# Substitutions in a nanobody against a bacterial DUF1330 domain-containing protein

Target: MATYLVGHIRIKDAILWQQYVDGVRESLRAFAAEVVFRGAKTAVLAGEHPYEQVVLIHFADQAMLQQWFSSQEYQSLIPLRDRAAEVMIASYEG

Starting nanobody, numbered sequentially along the chain: QVQLVESGGGLVQAGGSLRLSCAASESLSSFSTFGWFRQAPGPEREFVATIDWDDDVKYYRNSVKGRFTISRDNAKNTVYLQMNNMKPEDTAVYYCAASRKYTGSTGYTIVYWGQGTQVTVSS

The two are predicted to dock like this:
């Protein structure tokens, strides 16, 4: 079924983060994926949540997400990602 | 305290060229990465080009590759963006940015922004 990637982000370097975001946009083109939401945390209403921003990306299914995540296009961005931010990335079905 | 001052913006005909300058109030060596960003009406500020201090590696958004060149002059504490073969789509306010690592950080930076300079490309 439809699969969503949820990324939680705490930015280390805003310049490198924007470079990463641009690279991710390019890497998604071949995988029928769409960034459906990007936002900043305004409050923690319950529990603990140390991240500052969130991104939500829609994929047609989990196979497409896995193909994208394992692709050379995305994997080549990981060193940039890790310099730019601390992230927690998970996938969900719905 | 850190100031970045852009200059060189203006009106240019499509196909023309402009060079933007970003003068830093400190030695460029005190920063780790420099960048040019732009913001057209409505959309978010978008990445244009970056240059790393340590290895001089340059990165460009795809739509400007081959047309724009980022460079630096360490003696003048200045970073440049040479914009050639300009298109109406390049019309935006251009911002200079520079990052500097916190002492003892795990890669966290403070980012400084210039005031912006308007670039308008007429058809």
């Amino acid at each position: 079924m439809a699969t969503y990637l949820v990324g939680h982000i705490r930015i280390k370097d805003a310049i490198l983060w924007q470079q990463y975001v641009d690279g991710v946009r390019e890497s998604l083109r071949a995988f029928a994926a769409e960034v459906v939401f990007r936002g900043a945390k305004t409050a923690v209403l319950a529990g603990e949540h140390p991240y500052e921003q969130v991104v939500l990306i829609h994929f047609a299914d989990q196979a497409m997400l896995q193909q994208w995540f394992s692709s050379q296009e995305y994997q080549s961005l990981i060193p940039l990602r890790d310099r730019a931010a601390e992230v927690m990335i998970a996938s969900y079905e719905g | 305290q850190v100031q970045l001052v852009e200059s060189g913006g203006g009106l240019v005909q499509a196909g023309g060229s402009l060079r933007l300058s970003c003068a830093a109030s400190e030695s460029l060596s005190s920063f780790s990465t420099f960048g040019w960003f732009r913001q057209a009406p409505g959309p978010e500020r978008e990445f244009v080009a970056t240059i790393d201090w340590d290895d001089d590696v340059k990165y460009y958004r795809n739509s400007v590759k081959g047309r724009f060149t980022i460079s630096r002059d360490n003696a003048k504490n200045t970073v440049y963006l040479q914009m050639n073969n300009m298109k109406p789509e390049d019309t935006a306010v251009y911002y200079c940015a520079a990052s500097r690592k916190y002492t003892g950080s795990t890669g966290y930076t403070i980012v400084y922004w210039g005031q912006g300079t308007q670039v308008t490309v007429s058809s």

All structures and binding effects here are computed predictions, and none was measured.

## T33S/Y59H/Y108N

This mutant scored far below the starting design, which remained the template. In CDR3, Y108 had packed against target R10, I11 and K12 and hydrogen-bonded to R10 and E86. Binder Y59 had rested on target Q19, while T33 only brushed D13, I15 and L16. The mutant had no reliable pose. Removing both aromatic rings may have cost too much packing, but no single substitution could be blamed.

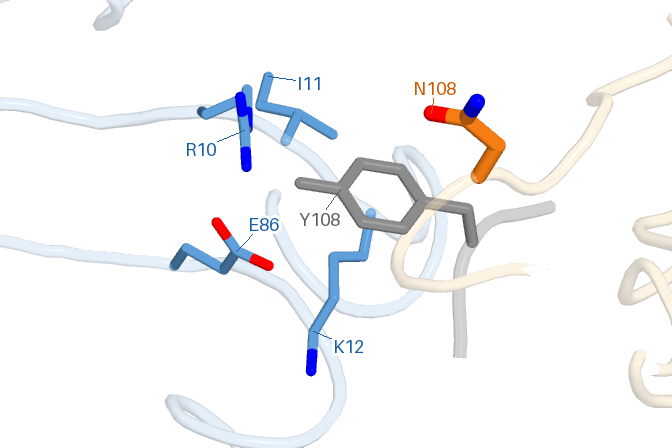
Y108N overlaid on the earlier pose near R10, I11, K12 and E86, with the old side chain gray, the new one orange and target residues blue. In every panel, a dashed line is a polar contact in that particular model; the discussion ignores those that don't recur across predictions.

## S99G

The predicted effect of S99G was strongly negative. The hydroxyl of S99, in CDR3, had hydrogen-bonded to target D13, and with glycine no convincing complex emerged. Glycine offers the carboxylate no side-chain donor and may also have loosened the loop.

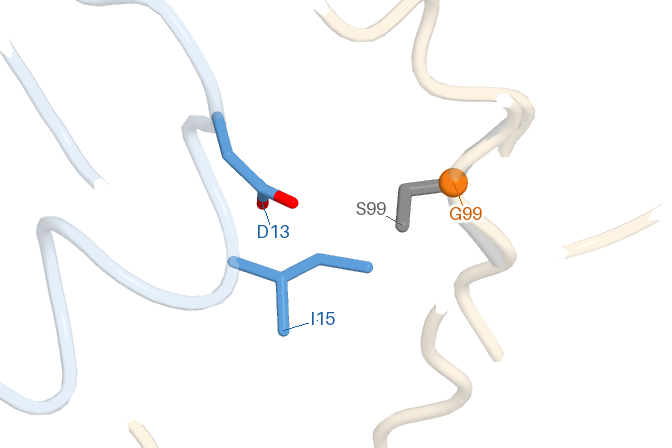
S99G beside target D13 and I15.

## T106S

T106S ranked worse than the template and left the pose uncertain. This CDR3 threonine had only grazed target K12, so its contacts did not explain why losing a methyl group mattered.

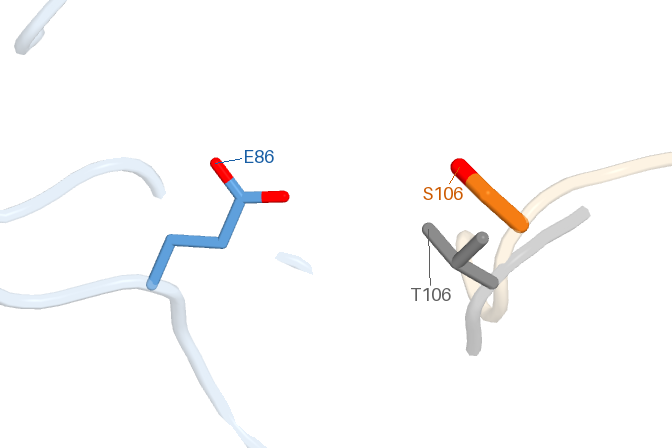
T106S with target E86.

## V111A

V111A was predicted to improve binding and became the template. The valine, late in CDR3, had packed on target I15, whereas alanine only skimmed A14 and I15. The pose shifted: binder S32 and T33 gained hydrogen bonds to target D13, and T33 packed on I15. Binder Y59 lost its packing on Q19, Y108 lost its bond to R10, and R61 moved away from the like-charged target R25. The smaller side chain probably let CDR1 settle against the target.

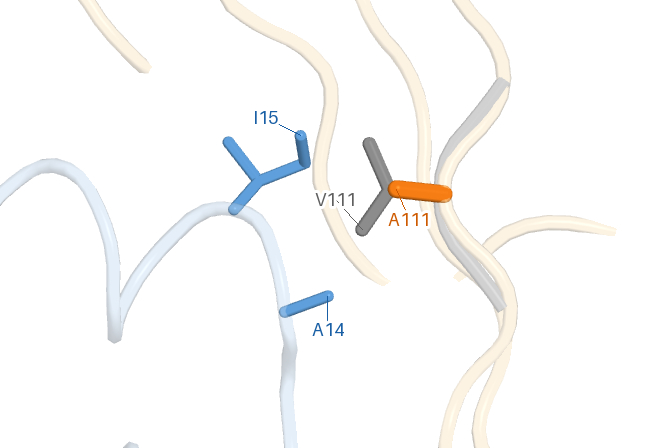
V111A near target A14 and I15, with the old binder overlaid on the new pose.

## S32G/G107I/Y108V

This mutant scored about level with the template and was not kept. Glycine removed the hydrogen bond from binder S32 to target D13. I107 made no lasting contact where glycine had brushed target R10 and E52, and V108 merely grazed K12 where tyrosine had packed on E52. Those contacts appeared dispensable in this pose, unless the substitutions offset one another.

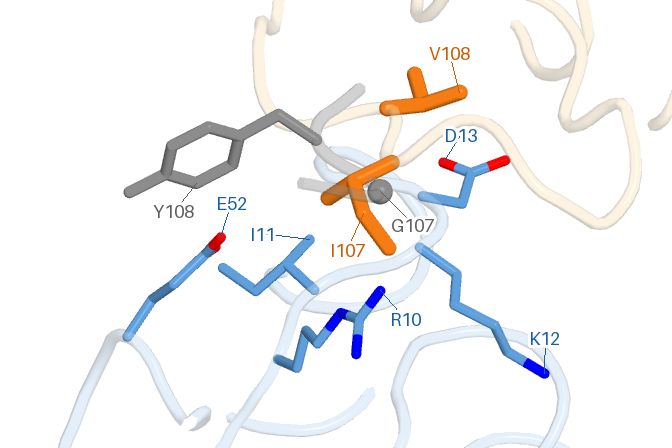
Y108V and G107I near target R10, I11, K12, D13 and E52, with the old binder overlaid on the new pose.

## T106R

The predicted effect of T106R was neutral, and the template stayed. Like threonine, arginine lay at the fringe of target R10 and E52, forming no salt bridge with the glutamate. Binder A111 gained packing on target I15, without evident benefit.

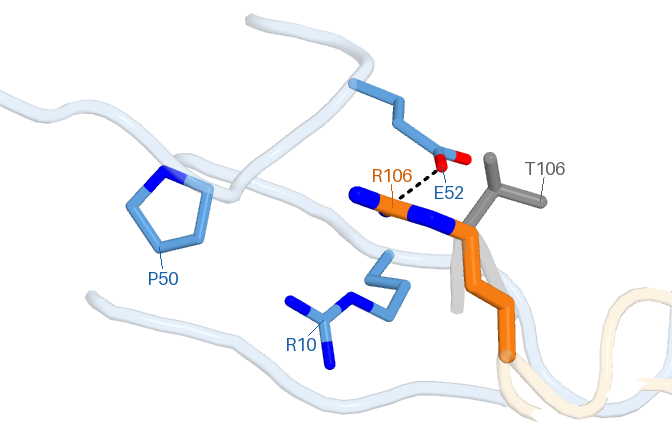
T106R near target R10, P50 and E52.

## S99Q

S99Q was predicted to impair binding. Serine had hydrogen-bonded to target D13 and packed on I15. Glutamine instead lay against D13 and bonded to the backbone of A14. Binder S32 also lost its bond to D13, although Y59 regained packing on target Q19. The longer side chain seemed to overshoot the carboxylate that serine reached.

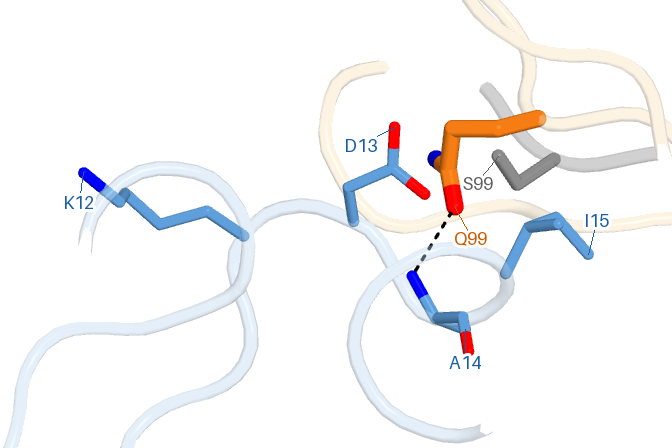
S99Q among target K12, D13, A14 and I15.

## Y102L

Y102L ranked better and was carried forward alongside V111A. Neither residue at this CDR3 position touched the target steadily, so the effect was presumably indirect, perhaps through loop shape. Binder Y108 gained packing on target K12 and a hydrogen bond to E86, and T109 formed a backbone-to-backbone bond with K12. In exchange, binder S32 and T33 lost their bonds to D13, and T33 its packing on I15.

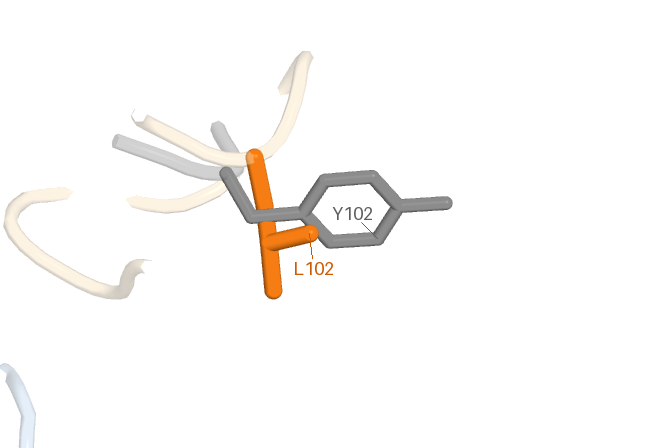
Y102L, with the old binder overlaid on the new pose and no target residue close enough to draw.

## Y59N/T106S/T109E

Together, these substitutions had a strongly negative predicted effect. Binder T109 had hydrogen-bonded to target D13 and the K12 backbone. Glutamate kept only the backbone-to-backbone bond and some packing, and it placed a negative charge beside D13. Binder Y108 also lost its bond to target E86.

There were gains: binder N59 packed on Q19, S106 bonded to R10, and T33 recovered its D13 and I15 contacts. Charge repulsion was a plausible cause of the decline, though T106S had also been unfavorable alone.

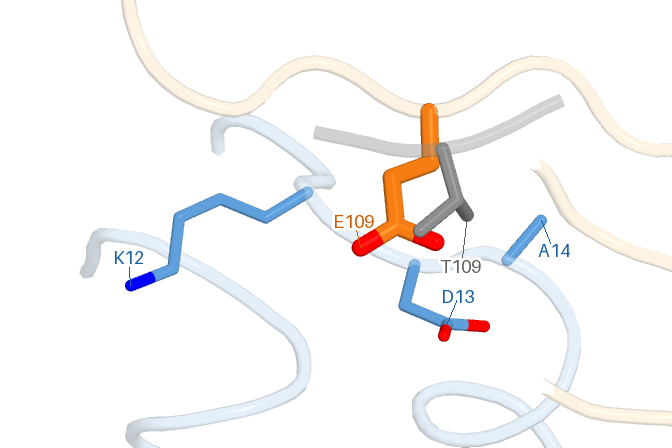
T109E beside target K12, D13 and A14.

## T109S

T109S scored above the template and replaced it. With serine, the backbone pairing moved from target K12 to I11, and the side-chain bonds to K12 and D13 gave way to one with the A14 backbone. Serine packed along target I11 through A14. Binder S32 and T33 regained their bonds to D13 and T33 its packing on I15, while Y108 let go of K12 and E86. Removing the methyl group apparently allowed CDR1 and CDR3 to engage this stretch together.

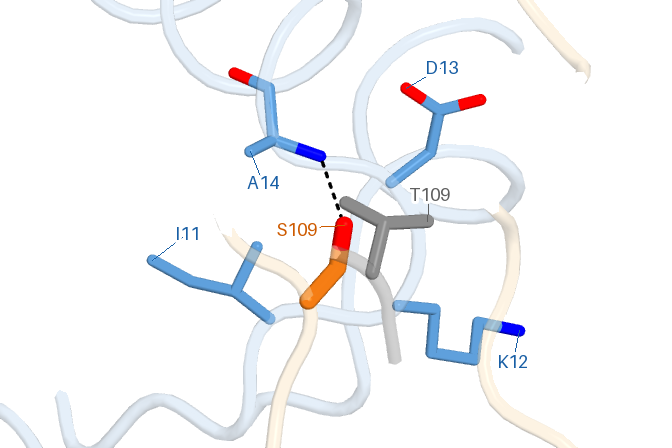
T109S along target I11, K12, D13 and A14, with the old binder overlaid on the new pose.

## I110F

I110F ranked far worse, with no dependable pose. The isoleucine had made only glancing contact with target A14. A rigid ring might have crowded the nearby helix or disturbed CDR3, but the contacts did not settle the cause.

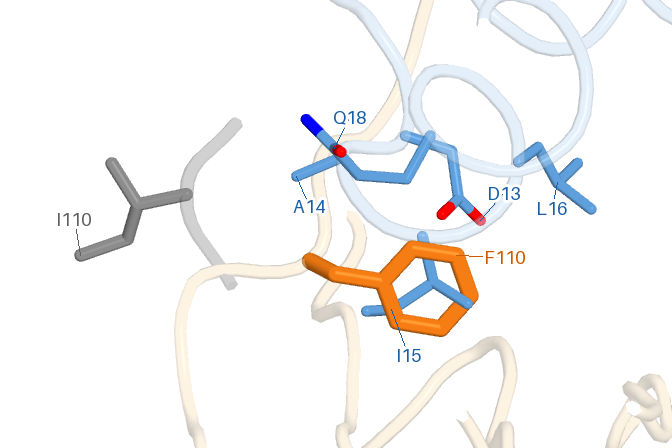
I110F overlaid on the earlier pose near target D13, A14, I15, L16 and Q18.

## D52S/K101R/S105K

Predicted binding was essentially unchanged, so the template was retained. In CDR2, serine replaced the salt bridge from D52 to target R83 with a hydrogen bond. Binder K101 had skimmed target K12 and D13. Arginine there packed on R83 and bonded to its backbone, but brought positive charge close to both K12 and R83. K105, like serine, only brushed target R10, and binder S32 lost its bond to D13. Gains and losses may have cancelled.

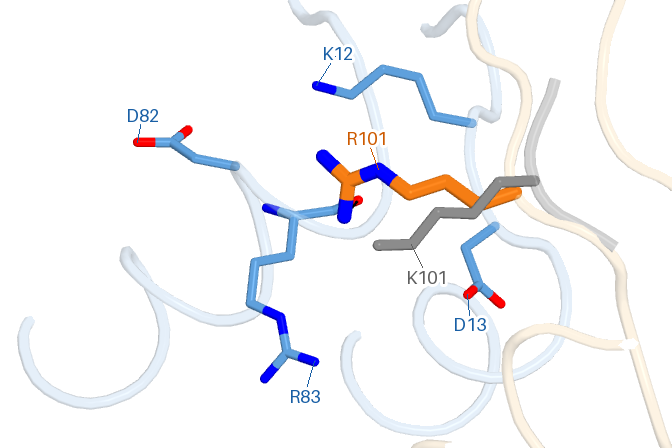
K101R near target K12, D13, D82 and R83.

## S32K/K101D/T106Y

This combination scored below the template. Binder K32 bonded to the backbone of target K12, where serine had bonded to D13. D101 stayed marginal to K12, and Y106 gained a backbone bond to R10. Binder G107 and S109 lost their backbone bonds to R10 and I11, S99 lost packing on A14, and E46 approached the like-charged target E26. A poorer fit along CDR3 may have been responsible, though no substitution was isolated.

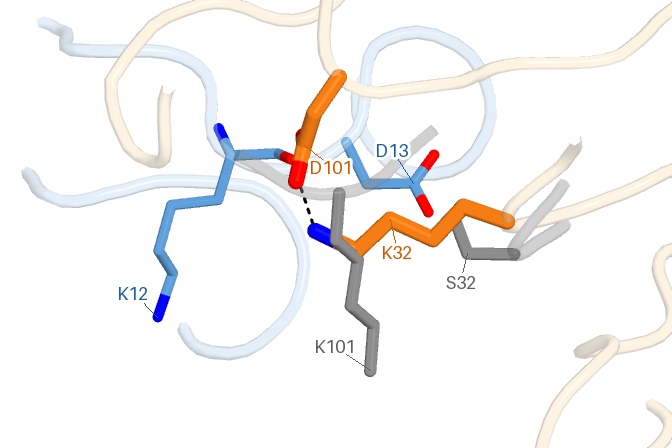
S32K and K101D near target K12 and D13.

## F34L/D52T/Y108S

The predicted effect was positive, and this mutant became the template. Binder T52 packed on target L16 and R83 in place of the aspartate's salt bridge, while binder D55 took over pairing with R83. S108 only grazed target I11 and E52, where tyrosine had packed, and L34 lost phenylalanine's faint contact with I15.

In the framework, F37 gained packing on target Q19 and F47 a backbone bond to D22. Binder S32, Y59 and G107 lost bonds to D13, R83 and R10, respectively. Better seating on the helix may have outweighed these losses, but the credit belonged to the set.

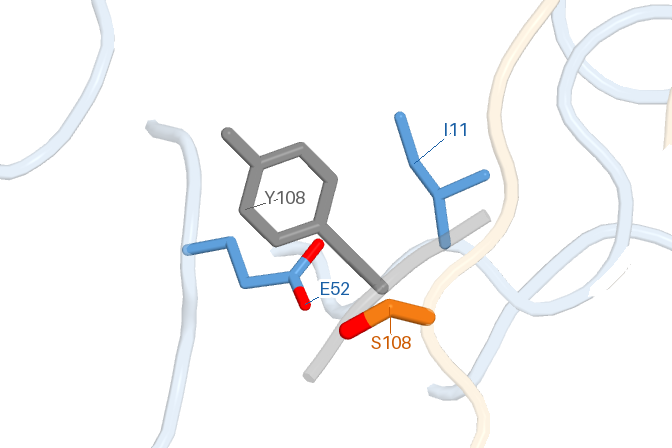
Y108S near target I11 and E52.

## S99I

S99I was predicted to impair binding severely, and no credible pose remained. Serine had still been bonding to target D13 and packing on I15. Isoleucine is bulkier and has no hydroxyl, so this result, with those for glycine and glutamine, suggested a need for a short hydrogen-bond donor.

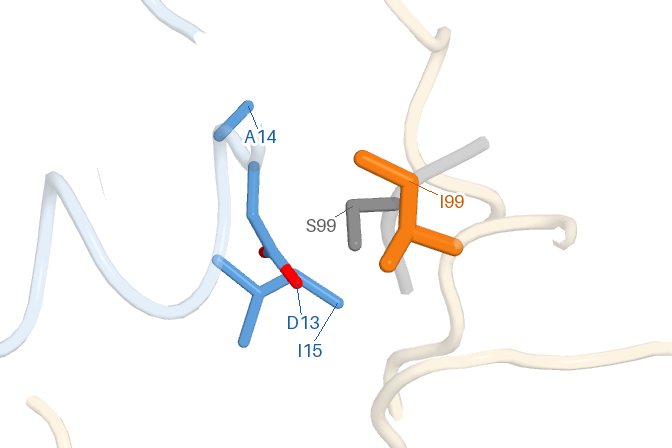
S99I beside target D13, A14 and I15.

## D55R/A97L/T106H

This mutant scored far below the template and could not be placed reliably. Binder D55 had formed a salt bridge with target R83, A97 had packed on I15, and the T106 backbone had bonded to R10. Arginine could have repelled R83 and leucine could have crowded I15, but neither effect was separable from T106H.

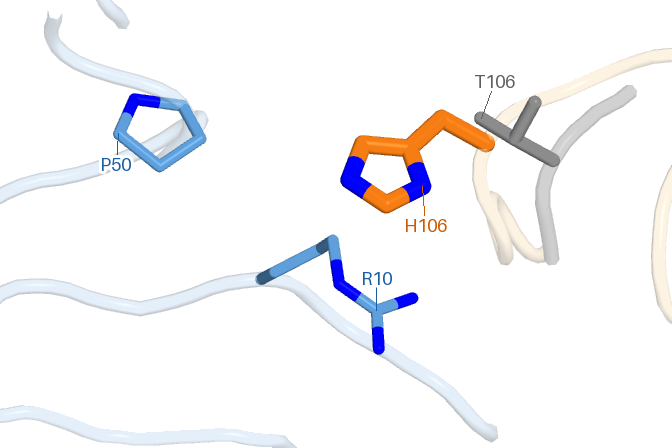
T106H near target R10 and P50.

## The best design and the target's preferences

The best design combined F34L/D52T/Y102L/Y108S/T109S/V111A. It ranked far better than the start and had a confidently predicted interface.

Final nanobody: QVQLVESGGGLVQAGGSLRLSCAASESLSSFSTLGWFRQAPGPEREFVATITWDDDVKYYRNSVKGRFTISRDNAKNTVYLQMNNMKPEDTAVYYCAASRKLTGSTGSSIAYWGQGTQVTVSS

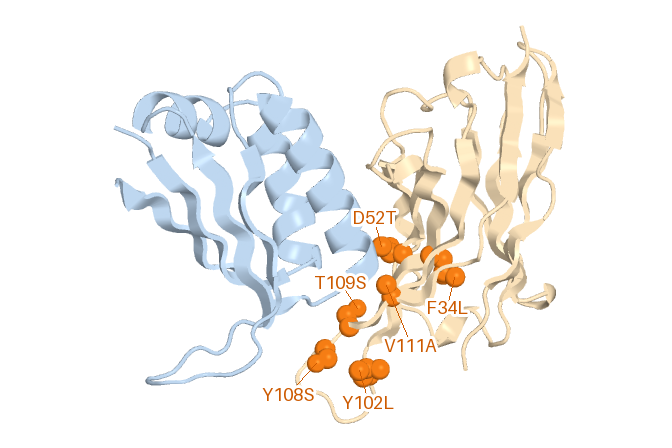
The whole final complex, with the target pale blue, the binder pale orange and side chains that differ from the start as orange spheres.

The predictions favored short hydroxyl side chains around target D13 and A14. Binder T33 and S99 bonded to D13, and S109 to the A14 backbone. Target I15 was the hydrophobic center, enclosed by binder T33, F37, A97, S99, A111 and W113, with alanine preferred over valine at 111.

Along the target helix, binder F37, F47, Y59 and W113 supplied aromatic packing across L16, Q18, Q19 and D22, and T50 hydrogen-bonded to Q19. Complementary charges lined the edges: binder R61 paired with target D22 and E26, E44 with R25, and D55 with R83, beside the packing of T52. Most of these positions were never varied alone, so their support came mainly from the modelled structure. Tyrosine was not essential at binder 108, and leucine was preferred at 102 despite making no steady contact.

The predictions disfavored glycine, glutamine or isoleucine at binder 99, phenylalanine at 110 and, in the starting design, serine at 106. Less certainly, since the evidence came from combined substitutions, they argued against negative charge beside target D13, positive charge at binder 55 facing R83, and added bulk against I15.